The target was a SinR family protein from Burkholderiaceae, and the sequence used may represent just one of its domains. The binding site combined a helical face, a neighbouring loop and parts of several strands.

Target sequence: MSIYFVGYDLTKKPFQNYENLIAAIKRYEGYWGNLDSTWLISTNQTAEQIRDNLVQHIHKDDRLLVAKIAPEAAWTDSFSEPAKKWLRGTIPGA

Starting binder, an 83-residue miniprotein: SRALRRLKRRAEEIIDRNGLAANVQLQRGRPPILLVDVADESRRPPVSQDKLFPITDDPAEHRRVLREVRALVAEVKAELAAR

All structures and effects on binding described here were computed by a predictive model, and none was measured in a laboratory.

The starting binder laid its first strand along target residues G33 to S37, while its second and third strands faced the target helix bearing F15, Y18, I22 and K26. Each round applied substitutions to the reference, meaning the best design so far.

Round 1 tested Q25R/Q27M/E41I. In the binder's first strand, Q25 hydrogen-bonded to the backbone of target L35 and S37, and Q27 to target Y8; E41, in a loop, grazed target P82 and W86. The variant was predicted to bind worse. It could not be placed reliably on the target. Losing the glutamines' hydrogen bonds was a plausible cause, but the three effects could not be separated.

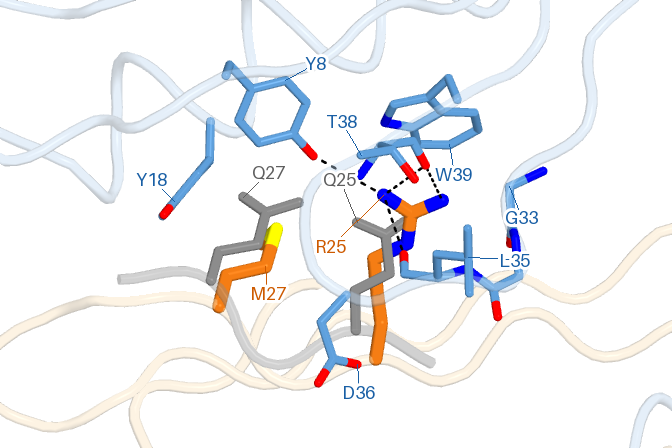
Q25R and Q27M near target Y8, L35, D36 and W39, with old side chains gray, new ones orange and target residues blue. These views use one predicted model apiece and draw its polar contacts as dashes; some don't hold up in repeat predictions, and the text doesn't count them.

Round 2 introduced K8R/L26P/D50R. Binder K8, in the first helix, formed a salt bridge with target D36, binder L26 made a backbone hydrogen bond to that same aspartate, and D50, in the third strand, paired with target K26. The combination was predicted to be deleterious, and its binding mode was uncertain. Proline lacks a backbone NH and disrupts strands, while arginine at 50 would face a like charge, so either might have contributed.

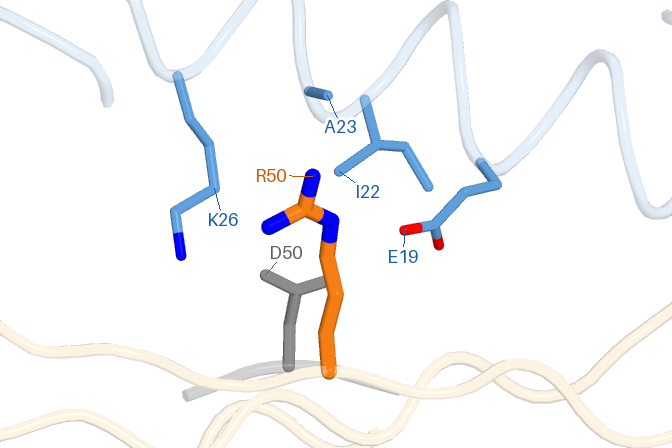
D50R beside target E19, I22 and K26.

Round 3 made the single substitution I33Q in the second strand, where isoleucine rested against target F15 and Y18. The model predicted worse binding. Glutamine kept the contact with F15 but lost Y18, suggesting that a flexible polar side chain fitted this aromatic surface less well.

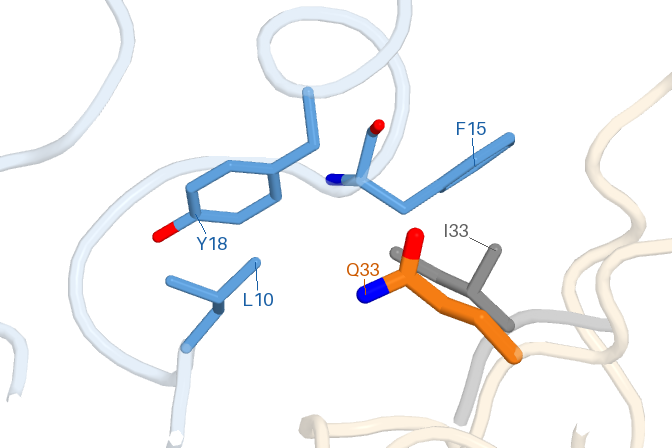
I33Q beside target L10, F15 and Y18.

In round 4, N18H altered a first-helix residue with no consistent target contact. It was predicted to be neutral and was not kept. Histidine did not engage the target either.

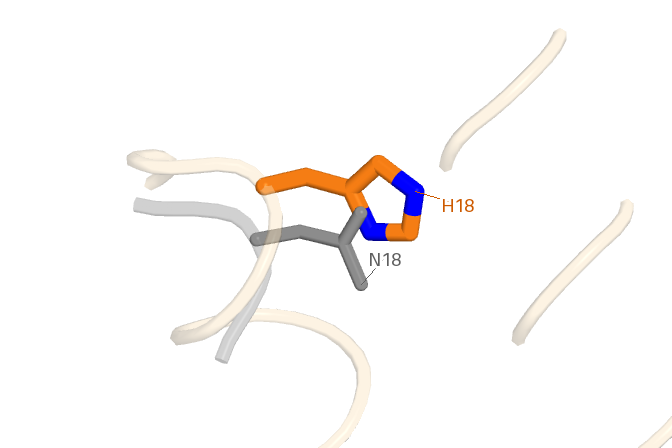
N18H, with no target residue close enough to show.

Round 5 combined A21K/Q25R/L26F, all in the first strand. Binder A21 brushed target P82, while Q25 and L26 bonded to the target's L35 to S37 segment. This design was predicted to bind much worse, and no trustworthy complex emerged. It shared Q25R with round 1, which cast suspicion on that substitution without isolating it.

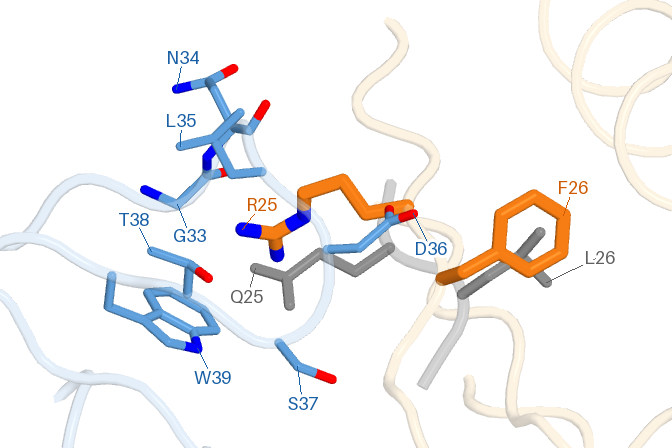
Q25R and L26F along target residues G33 to W39.

Round 6 tried Q25E/Q27S/D37E, changing both hydrogen-bonding glutamines and a second-strand aspartate that paired with target K26. The predicted effect was strongly deleterious, and the model found no dependable placement. Glutamate at 25 cannot donate hydrogen bonds to backbone carbonyls as glutamine can, and it would lie near target D36, though the other substitutions may also have mattered.

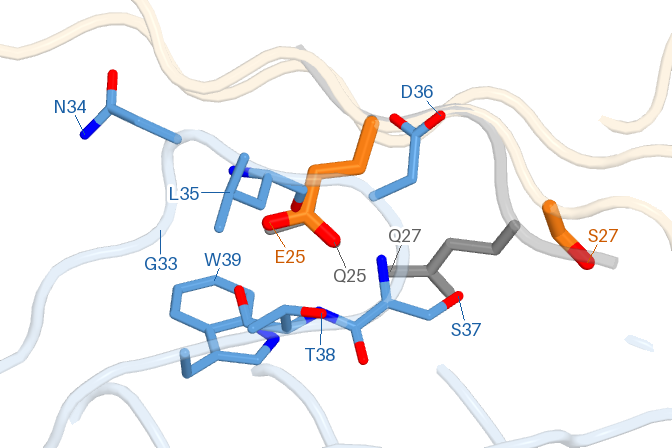
Q25E and Q27S, overlaid on the reference's pose, along target G33 to W39.

Round 7 applied R43H to a binder loop residue without lasting target contacts. Predicted binding was essentially unchanged, and the reference stayed. Histidine likewise remained clear of the target.

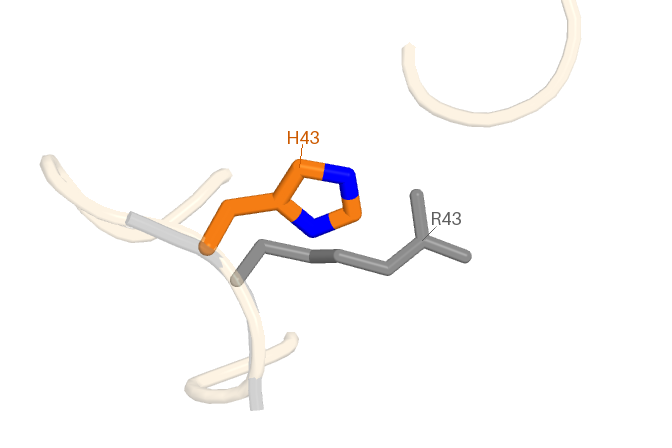
R43H, with no target residue near enough to draw.

Round 8 tested G29Q in the loop after the first strand, where glycine only grazed target L10. The variant was predicted to bind much better and became the reference. Glutamine made light contact with target L10, K12, K13 and Y18. Nearby, binder Q27 traded its hydrogen bond to target Y8 for one to S37 and settled against Y18, while binder R28 lost a salt bridge with target D9. The benefit may have come from reseating the loop, whose flexibility would fall without glycine, as much as from the new contacts.

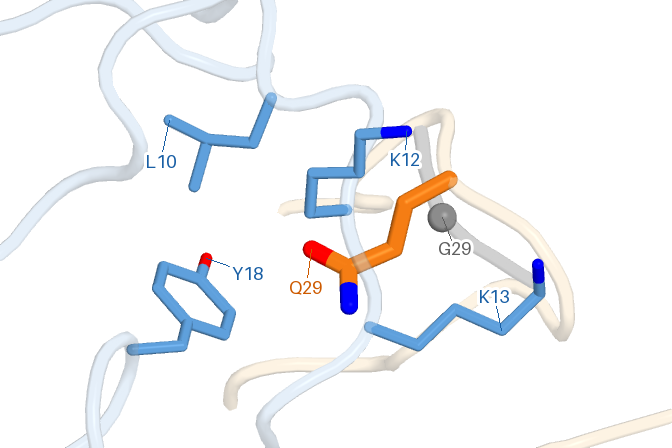
G29Q among target L10, K12, K13 and Y18.

In round 9, R67K exchanged one basic residue for another in the second helix, at a position with no steady hold on the target. It was predicted to be neutral and was set aside. Lysine added no contacts.

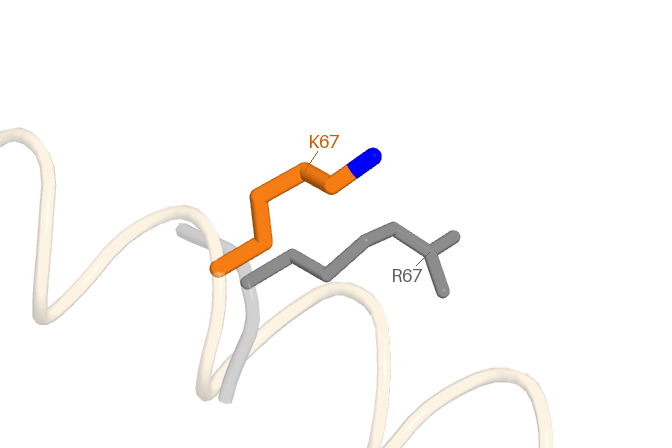
R67K, with no target residue within drawing distance.

Round 10 made R28I, replacing a loop arginine that now only skimmed target L10. Binding was predicted to be far worse, with no reliable bound arrangement. So slight a contact did not explain the loss; a branched hydrophobic residue may have disturbed the loop's shape.

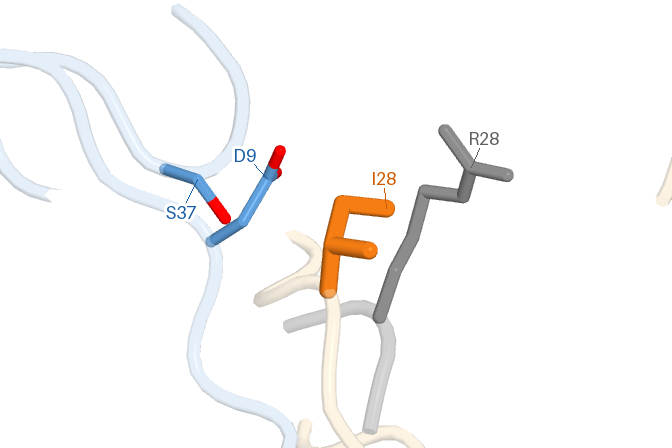
R28I near target D9 and S37.

Round 11 combined E13R, in the first helix, with the loop substitutions S42L/R43H. None of the original residues touched the target consistently. The set was predicted to be strongly deleterious, and the complex became uncertain. Contacts offered no explanation, although R43H alone had been neutral on the earlier reference.

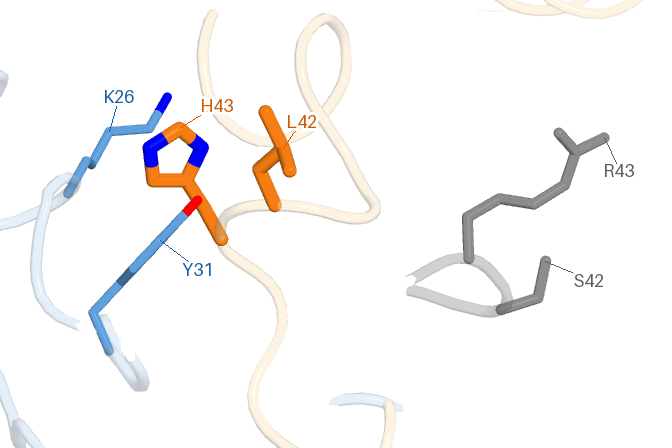
S42L and R43H, overlaid on the reference's pose, near target K26 and Y31.

Round 12 introduced N23D/I33D/L52Y, one in each strand. Binder N23 hydrogen-bonded to the backbone of target G33, I33 lay against target F15 and Y18, and L52 against those two and E19. The design was predicted to bind much worse and could not be positioned with confidence. Possible causes included losing an amide donor, placing a charge against aromatic rings and crowding the target helix with tyrosine.

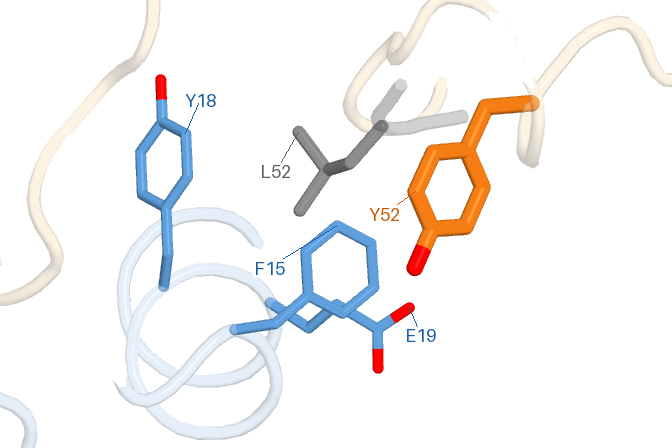
L52Y, overlaid on the reference's pose, beside target F15, Y18 and E19.

Round 13 tested I33L at the position facing target F15 and Y18. It was predicted to be strongly deleterious. Leucine, like glutamine before it, touched F15 but lost Y18. Binder Q27 switched back from target S37 to Y8, and binder Q25 and R28 gained bonds to the target backbone, apparently without compensating. Hydrophobicity alone therefore seemed insufficient: isoleucine's beta-branched shape, which also suits strands, probably mattered.

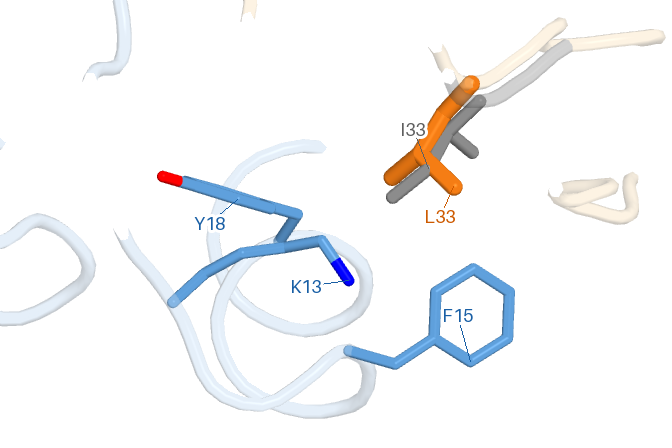
I33L beside target K13, F15 and Y18.

Round 14 applied E41D/S42L/R43H to one binder loop. E41 brushed target P82, and the other two had no stable contacts. This variant was predicted to bind better, and all three substitutions entered the reference. D41 formed a salt bridge with target K85, while L42 and H43 stayed unengaged. Binder N23 gained a hydrogen bond to target N34, Q25 added bonds to the backbone of target G33 and T38, and A21 left target P82. The shorter acid may have suited K85, but its share of the gain was not isolated. Since S42L/R43H was tolerated here, E13R became the likelier source of the loss in round 11.

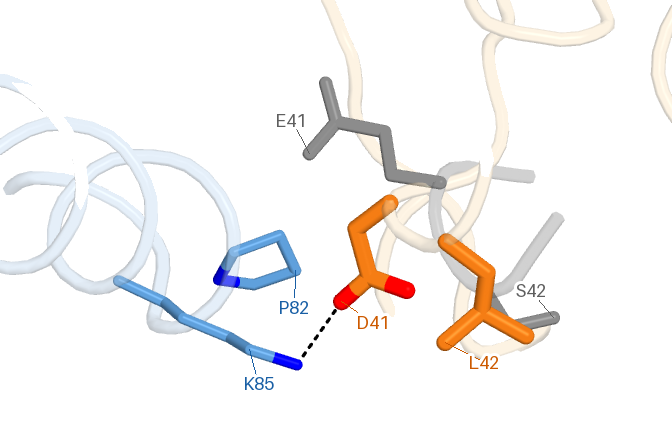
E41D and S42L near target P82 and K85.

Round 15 made R44N in the same loop, where arginine lightly touched target E29 and T90. The prediction was for much worse binding. Asparagine grazed only E29, binder A21 returned to target P82, and the hydrogen bonds just gained by N23 and Q25 disappeared. Arginine may have helped orient the binder through attraction to the acidic E29.

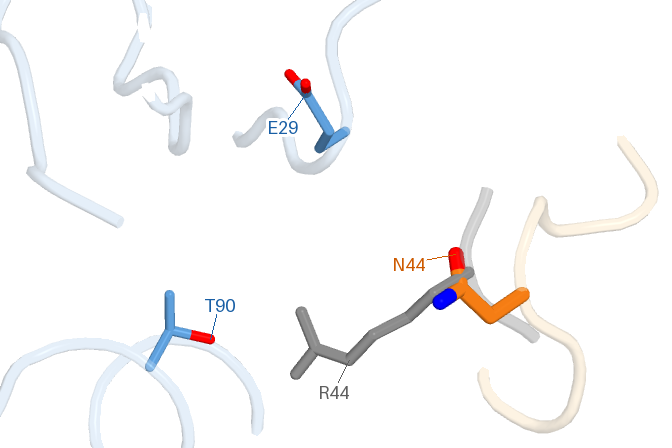
R44N near target E29 and T90.

Round 16 tested Q27H, replacing a glutamine that leaned on target Y18 and hydrogen-bonded to S37. It was predicted to bind about equally well and was not adopted. Histidine nestled against target Y8, Y18 and S37, perhaps offsetting the lost hydrogen bond. Binder Q29 lost contact with target K13, and the salt bridge from D41 to target K85 vanished, suggesting that neither was indispensable.

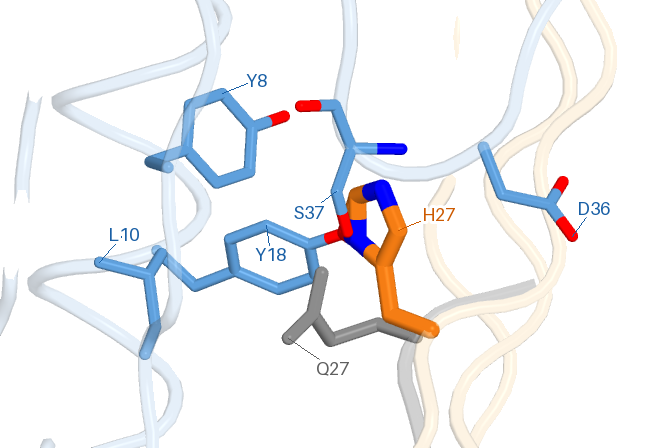
Q27H among target Y8, Y18, D36 and S37.

Round 17 applied L26K to the first-strand residue whose backbone bonded to target D36. It was predicted to be strongly deleterious, leaving no credible bound structure. Lysine could in principle make the same backbone bond, so that contact did not explain the result. Leucine may instead have supported the strand through packing within the binder.

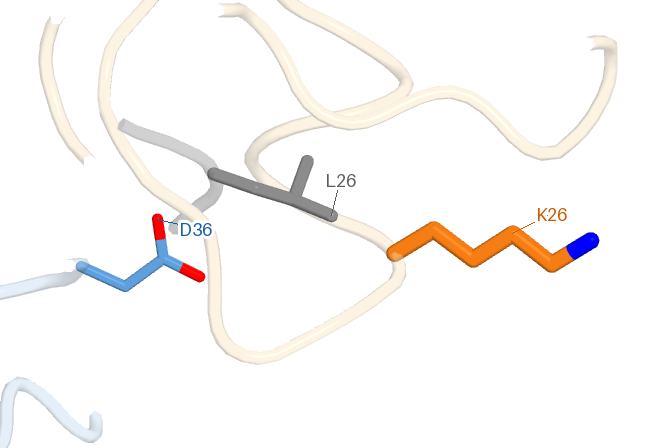
L26K, overlaid on the reference's pose, beside target D36.

The best design overall came from round 14 and carried G29Q/E41D/S42L/R43H. It was predicted to bind much better than the starting binder, with a confidently modelled interface.

Final sequence: SRALRRLKRRAEEIIDRNGLAANVQLQRQRPPILLVDVADDLHRPPVSQDKLFPITDDPAEHRRVLREVRALVAEVKAELAAR

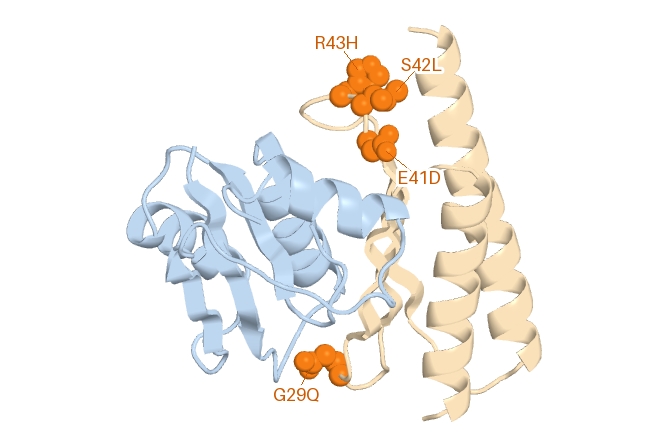
The whole final complex, with the target pale blue, the binder pale orange and side chains that differ from the start as orange spheres.

For this target, the predictions favored a first strand bonded along target G33 to T38, with amide side chains at binder positions 23 and 25, leucine at 26, and glutamine or histidine at 27. They favored glutamine over glycine at 29, near target L10 and K13, and isoleucine specifically at 33, against target Y18. Binder L35, L52 and P54 supplied further nonpolar cover over target F15, Y18, I22 and W39. Charges were complementary: binder D37 and D50 met target K26, binder K8 met target D36, and binder D41 met target K85. Several of these positions were changed only in groups or never, so their individual requirements remained inferences.

The predictions argued against replacing binder L26 or I33, and against removing R28 or R44 despite their sparse contacts. Every combination that put a charge at position 25 also fared worse. The single substitutions at binder positions 18, 43 and 67, which made no steady contact, left predicted binding about the same.